Scientist: What surface of the target does this binder cover?

Colleague: A patch of helices on 6,7-dimethyl-8-ribityllumazine synthase from Archaeoglobus fulgidus, where hydrophobic side chains lie among charged ones. All the structures and binding outcomes here come from computation, not measurement.

Scientist: The target sequence is MEKVKLGMVVAEFNRDITYMMEILGKEHAEFLGAEVSEVIRVPGTFDIPIAVKKMLEKGRVDAVVAIGCVIEGETEHDEIVAQHAARKIMDLSLEYGKPVTLGISGPGMGRIAATERVDYAKRAVEAAVKLVKRLKEYDAEGS

The starting binder, a 64-residue minibinder, is MSEEERLYYLFRIFMRILRYAKKNGGDLKELAEIAEKIIKAFVEKSDAPEYYKYFKKKIREVAQ

Structure prediction before any mutation:
């Protein structure tokens, strides 16, 4: 089976946490025998969907992993923005027929607790790799 | 999980991140500064400055 190619979209808002998440995600992709071949860094969680769309339009990756962090008390709207970003990337995944997964630390927690959850990036990477492989297997069976 | 167990868990995560970044061309200075800042904040809440000095030393050794 060819090596799975992942794109990453990483929000820079709360970069101290999202950079750590990016690194752990890349490490886990390597462990799974996949490659993070493209990265787009965006200012905030609200900006994730347009970068995901761009990667999917270019068609060079098998899946996209979106990385973000939302800390309690920074704005009242951060949770709403995270919910809308998640809904939009699900729509993009269906539109382009490729997995788009989300690794988000927070919402509803402080900076230390969010740091303890940087491994959520690994879960998002693992889900993306598994989905690519399983959907390819399904397509091959249904001839 | 105790406060000490949480601190060691964070430290292990930071060391793993730094080692991977060192091998793969990441920004070690930025990552070390991030790790030191977060550990310092944690230690200040628990009033255990001896842990900060130890962890800071180890973080800086890897980031060289």

Which direction does affinity move with I17E and Y20T?

Colleague: Sharply downward, in the prediction. In the starting binder's first helix, Ile17 rests on the target's Met20, Ile23 and Leu24, while Tyr20 lies along its Ile23, Lys26 and Glu27 and hydrogen-bonds to its Glu30. The mutant has no reliable placement. A charge against hydrophobic residues is probably costly, and threonine lacks tyrosine's reach.

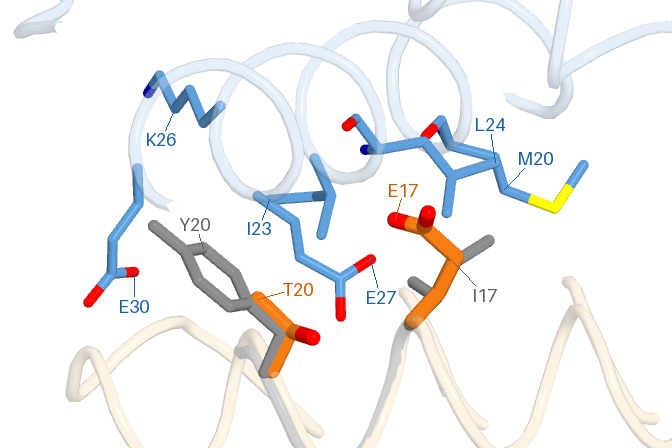
I17E and Y20T, overlaid on the earlier pose near target Met20, Ile23, Leu24 and Glu30, with old side chains gray, new ones orange and target residues blue. Each close-up shows one of several predicted models, with close polar atoms joined by dashes; a bond that most other predictions lack is treated as absent in the text.

Scientist: Help me understand the effect of R16K and E30D on recognition.

Colleague: Predicted recognition suffers. The binder's Arg16 forms a salt bridge with target Glu27, which lysine loses while staying near the like-charged target Lys122. In the second helix, Asp30 keeps glutamate's bridge to target Arg15 but loses its packing on target Tyr19. Side-chain shape seems to matter even when charge is conserved.

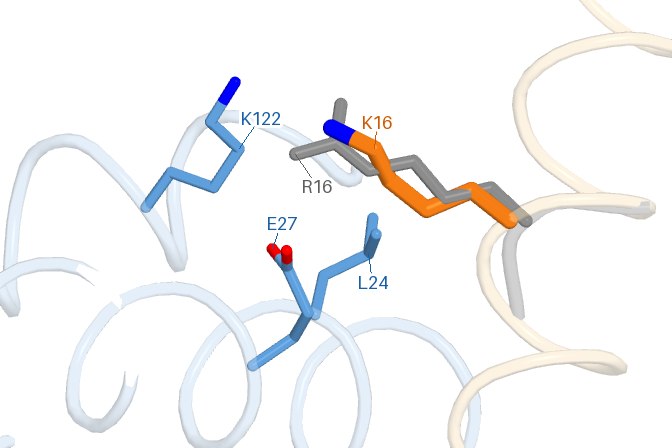
R16K beside target Leu24, Glu27 and Lys122.

Scientist: Tell me whether L10F, D27V and I38V affect binding.

Colleague: They seem to: modelled binding weakens greatly, and the pose becomes uncertain. The binder's Leu10 and Ile38 both meet target Thr115, and its loop residue Asp27 touches target Tyr19, with a backbone hydrogen bond. Resizing both neighbours of Thr115 may spoil the fit, though the loop could also be responsible.

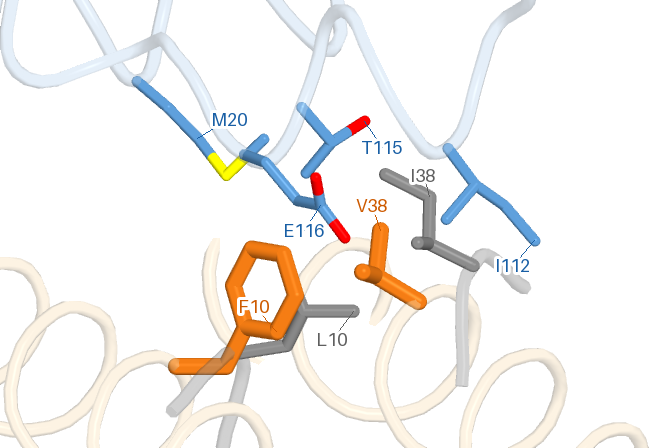
L10F and I38V near target Met20, Ile112, Thr115 and Glu116.

Scientist: Which way does affinity go with Y20K and E30Q?

Colleague: Far downward in the prediction, with no dependable pose. Lysine gives up the ring that lies along the target helix, and neutral glutamine cannot form a salt bridge with target Arg15. Either loss could matter.

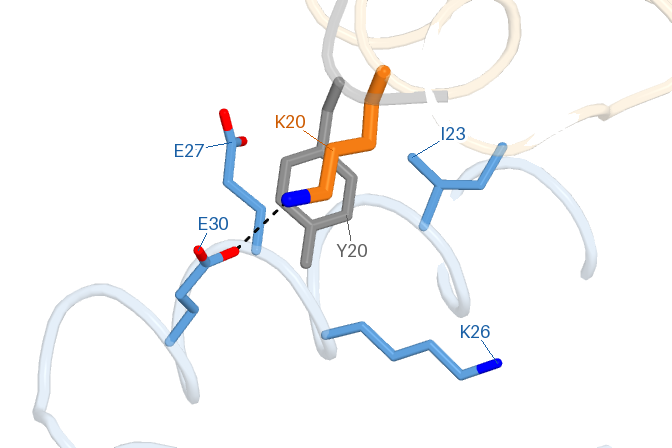
Y20K beside target Ile23, Lys26, Glu27 and Glu30.

Scientist: What do L10H, L31Y and A41Q do to recognition?

Colleague: It is predicted to suffer badly, and the binder's position is unresolved. Its Leu10 contacts target Thr115 and Glu116, Leu31 contacts target Tyr19, and Ala41 only grazes target Ile112. Polar rings may fit poorly where those leucines sit.

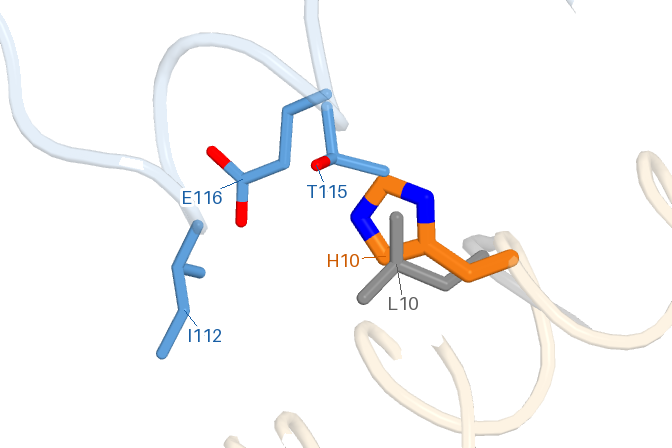
L10H near target Ile112, Thr115 and Glu116.

Scientist: Do R16L, I17W and I34N affect binding?

Colleague: Apparently: computed binding weakens severely, leaving no trustworthy pose. Leucine cannot pair with target Glu27, tryptophan may crowd Ile17's hydrophobic site, and asparagine puts a polar group where the binder's Ile34 covers target Asp16 and Met20.

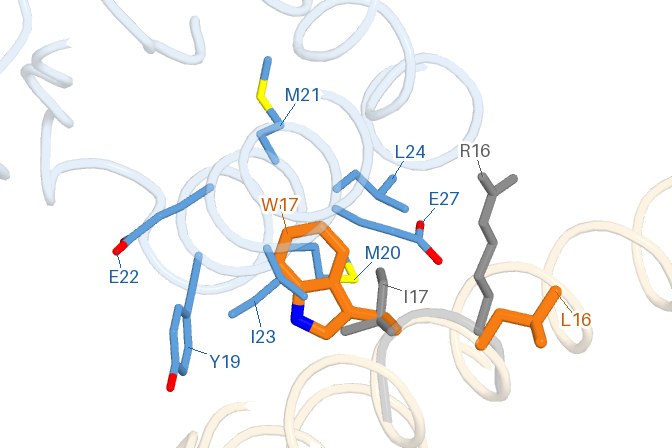
I17W and R16L, overlaid on the earlier pose near target Met20, Ile23, Leu24 and Glu27.

Scientist: Where does affinity head with Y9W and F14W?

Colleague: Steeply downward, by prediction. The binder's Tyr9 leans on target Glu116, and Phe14 sits against target Met20 and Thr115. The mutant cannot be placed with confidence, perhaps because larger rings hold the helices apart.

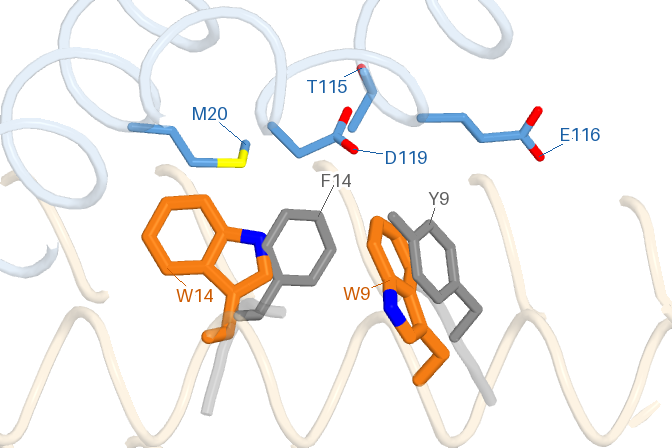
F14W and Y9W near target Met20, Thr115, Glu116 and Asp119.

Scientist: How does recognition respond to L10P, I17V, E30D and A41L?

Colleague: It suffers in the model. Pro10 loses leucine's target contacts and may distort the first helix. The shorter Val17 misses target Met20, Asp30 again misses target Tyr19, and Leu41 merely brushes target Arg111 and Ile112. Contacts gained elsewhere apparently don't compensate, and the start remains the best design so far.

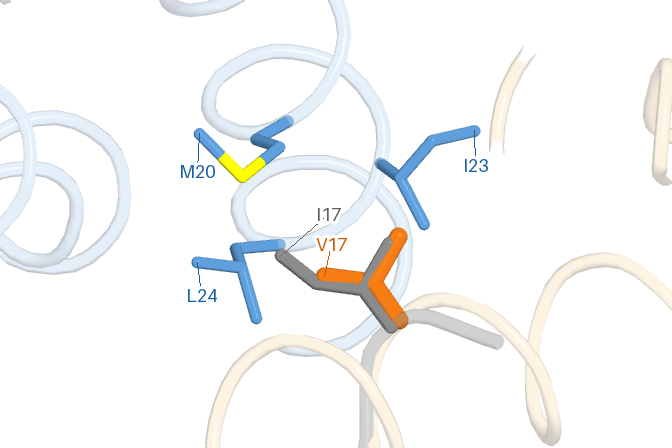
I17V against target Met20, Ile23 and Leu24.

Scientist: Tell me whether M1P and A41E affect binding.

Colleague: They seem to: predicted binding improves, making this the best design so far. Position 1 has no lasting target contact either way. The binder's Glu41 packs against target Ile112, which alanine hardly reaches, and its charge may suit the neighbouring target Arg111. The two replacements aren't tested separately.

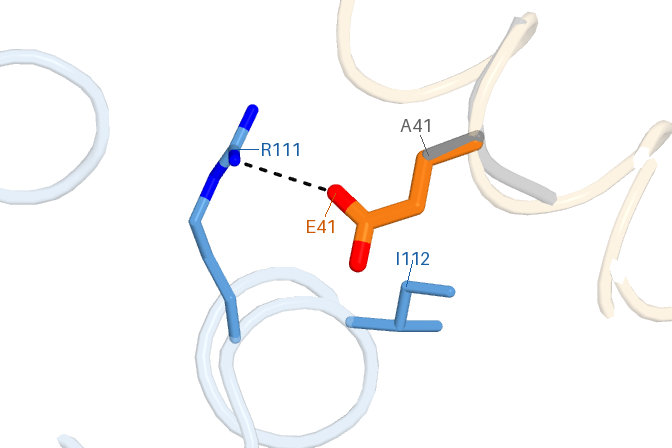
A41E beside target Arg111 and Ile112.

Scientist: Which direction does affinity move with F14L and S46F?

Colleague: Upward, the prediction says, so both carry forward. Leu14 gives up phenylalanine's packing on target Met20 and Thr115, and Phe46 makes no stable contact in this mutant. Elsewhere, binder Leu31 reaches target Ile23, Ile34 reaches target Tyr19, and Lys37 pairs with target Asp16, while Tyr9 and Leu10 loosen. The smaller residue may let the second helix settle closer.

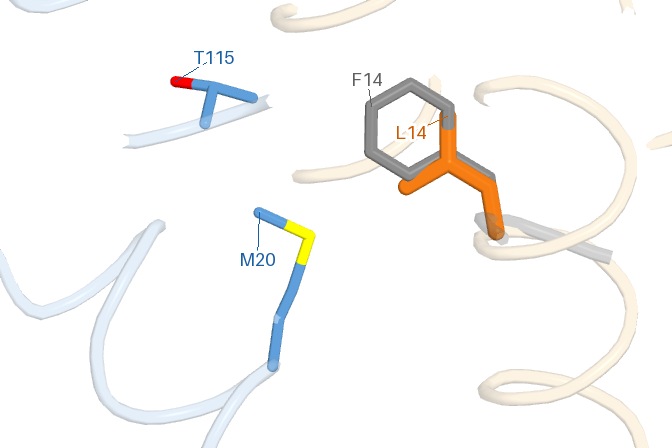
F14L near target Met20 and Thr115.

Scientist: Could you explain the effect of L10F, R16K and D27N?

Colleague: Modelled recognition suffers. The binder's Phe10 adds packing on target Met20, Thr115 and Glu116, and Asn27 preserves the contacts with target Tyr19. But Lys16 again loses the salt bridge to target Glu27, which makes it the likeliest cause.

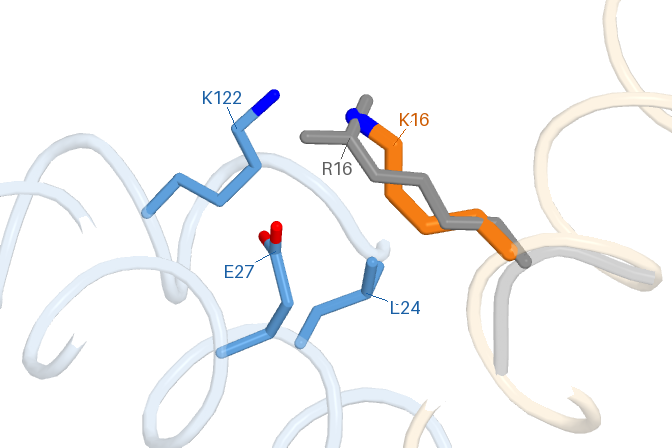
R16K near target Leu24, Glu27 and Lys122.

Scientist: Is binding affected by D27V and E30L?

Colleague: It seems so: predicted binding weakens drastically, without a credible pose. Leucine cannot pair with target Arg15 as the binder's Glu30 does, and branched valine may strain the loop beside target Tyr19.

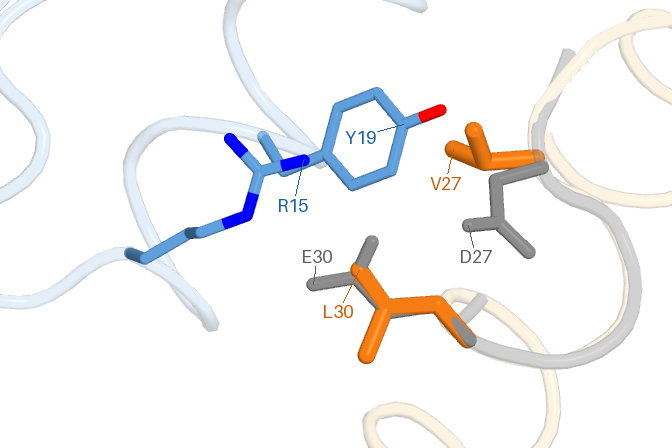
E30L and D27V, overlaid on the earlier pose near target Arg15 and Tyr19.

Scientist: Which way do I17W and L31M send affinity?

Colleague: A long way down in the prediction, and the pose is uncertain. Methionine is a mild substitute for the binder's Leu31, against target Tyr19 and Ile23. I suspect tryptophan again overfills the site at target Met20, Ile23 and Leu24, although it never appears alone.

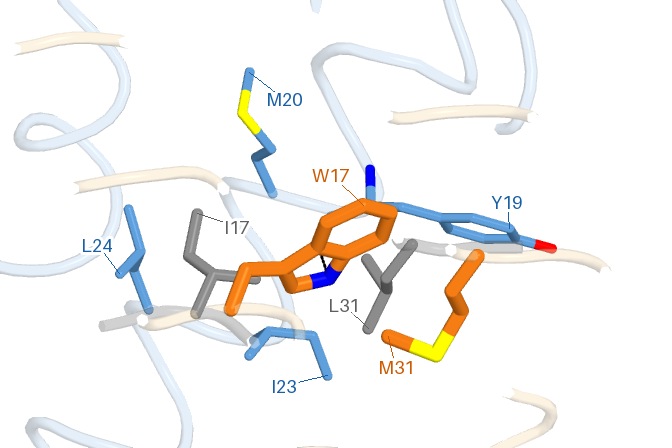
I17W and L31M near target Tyr19, Met20, Ile23 and Leu24.

Scientist: What happens to recognition with I13T, G26I and Y54E?

Colleague: It is expected to improve, and this becomes the best design so far. The binder's Thr13 packs on target Leu24, which isoleucine only skims. Ile26 brushes target Tyr19 and Ile23, and position 54, in the third helix, stays off the target. Binder Asp27 releases Tyr19, while binder Lys23 gains a salt bridge to target Glu30. That exchange may help, but no single replacement can take the credit.

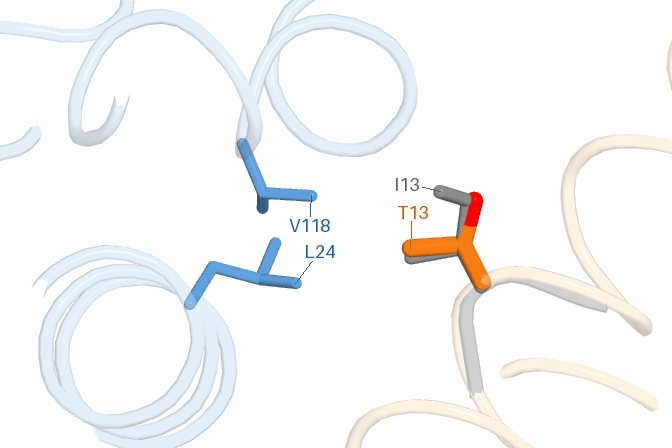
I13T near target Leu24 and Val118.

Scientist: Tell me whether A48L and P49E affect binding.

Colleague: They seem to: computed binding weakens. Neither position, at the approach to the third helix, holds a target contact before or after. Packing shifts toward binder Leu14 and Leu31 and away from Arg16, Ile38 and Phe42, but the contacts don't reveal why.

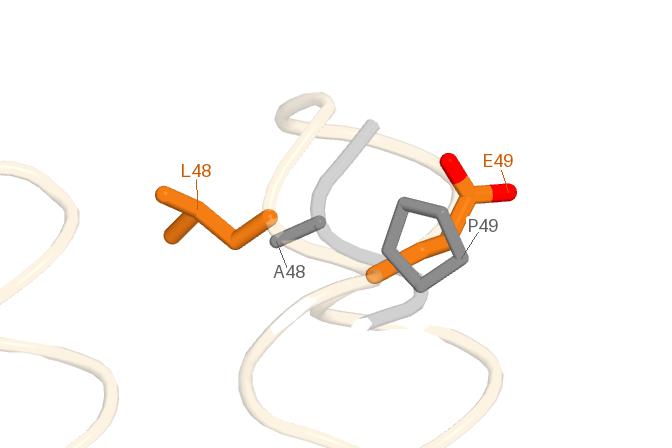
A48L and P49E, with no target residue close enough to draw.

Scientist: Which direction does affinity take with R6P and L14M?

Colleague: Strongly downward, as modelled. The binder's Met14 gains packing on target Met20, but Pro6 loses arginine's salt bridge to target Glu116. Proline also lacks the backbone hydrogen that a helix normally uses, so it may do structural harm too.

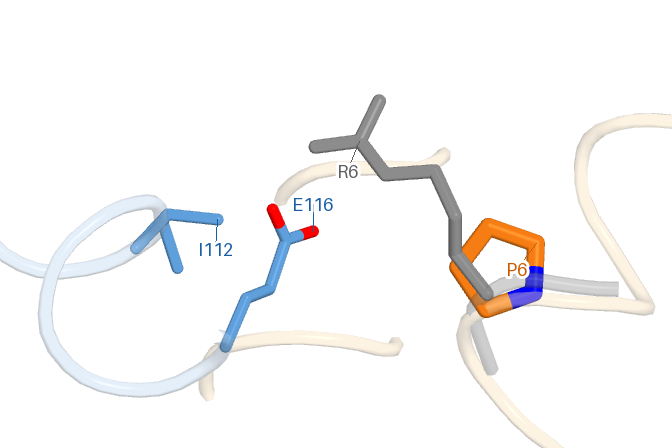
R6P near target Ile112 and Glu116.

Scientist: Help me understand what Y9K, L31V, I38L and A48L do.

Colleague: Predicted recognition improves, and all four join the best design so far. The binder's Lys9 forms a salt bridge with target Asp119, which tyrosine scarcely touches. Val31 trades target Tyr19 for Met20 while keeping Ile23, Leu38 keeps target Thr115 but leaves Met20, and Leu48 stays off the target. Binder Arg6, Leu10 and Ile26 also gain packing. The new charge pair plausibly contributes, though it isn't isolated.

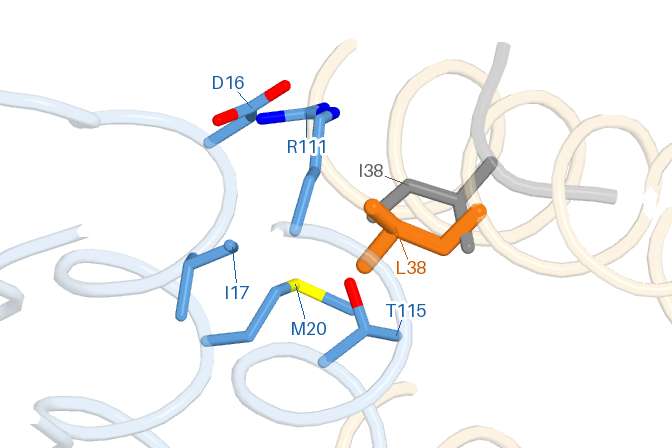
I38L near target Asp16, Ile17, Met20, Arg111 and Thr115.

Scientist: Do R6G and E41M affect binding?

Colleague: Evidently: predicted binding weakens greatly. Gly6 loses the packing and salt bridge with target Glu116. The binder's Glu41 by now pairs with target Arg111, whereas methionine only packs against Arg111 and Ile112. Hydrophobic contact seems a poor substitute for these charge pairs.

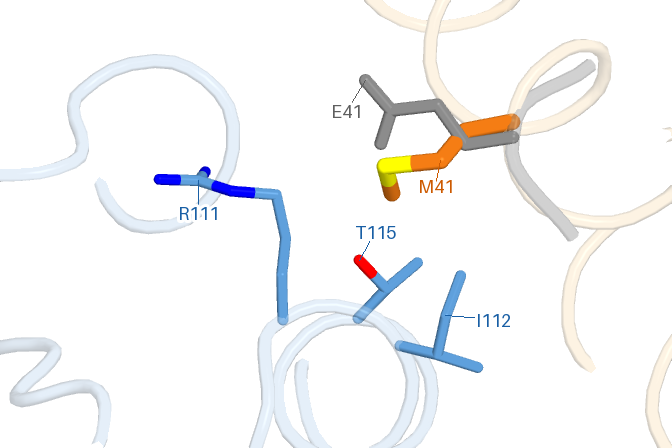
E41M beside target Arg111, Ile112 and Thr115.

Scientist: Where does affinity go with A35I, L38Y and K45L?

Colleague: Downward, in the prediction. The binder's Ile35 grazes target Met20 as alanine does, and Leu45 keeps lysine's contact with target Ile112. Tyr38 adds packing and hydrogen bonds to the backbone of target Asp16 and Ile17, yet binder Arg6, Leu10 and Val31 lose packing. The large ring may gain its contacts by displacing others.

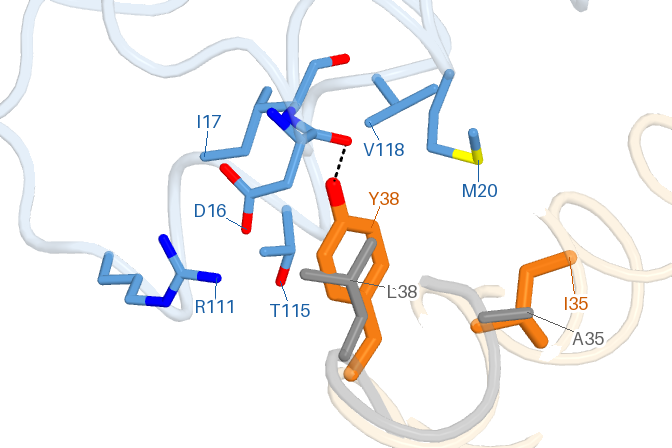
L38Y and A35I near target Asp16, Ile17, Met20 and Thr115.

Scientist: Which design comes out best overall?

Colleague: The one combining M1P, Y9K, I13T, F14L, G26I, L31V, I38L, A41E, S46F, A48L and Y54E. It is predicted to bind far better than the start, with a confidently modelled interface. Its sequence is PSEEERLYKLFRTLMRILRYAKKNGIDLKEVAEIAEKLIKEFVEKFDLPEYYKEFKKKIREVAQ

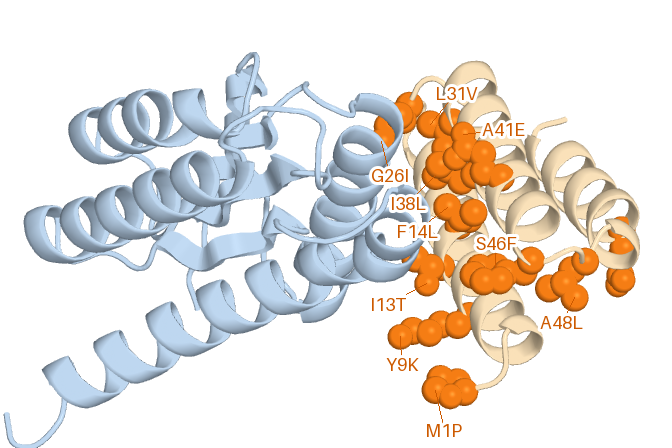
The final complex, with the target pale blue, the binder pale orange and side chains that differ from the start as orange spheres.

Scientist: So what does this target want from a binder?

Colleague: The predictions favor a closely fitted hydrophobic centre. The binder's Ile17, Val31 and Ile34 cover target Met20, with Ile17 also reaching Ile23 and Leu24. Its Leu10 and Leu38 meet target Thr115, and its Phe42, Lys45 and Phe46 gather at target Ile112. Binder Tyr20 supplies a ring along the target helix and a hydrogen bond to target Glu30.

Around that centre, they favor complementary charges. The binder's Arg6, Lys9, Arg16, Lys23 and Lys37 pair with the target's Glu116, Asp119, Glu27, Glu30 and Asp16, respectively, and its Glu30 and Glu41 pair with the target's Arg15 and Arg111.

They disfavor mutants with tryptophan at binder positions 14 or 17, tyrosine at 31 or 38, polar residues at 17 or 34, or proline in the first helix. They also favor keeping Arg16 over lysine and Glu30 over aspartate or a neutral residue. Since every mutant combines replacements, these preferences for individual positions remain inferences.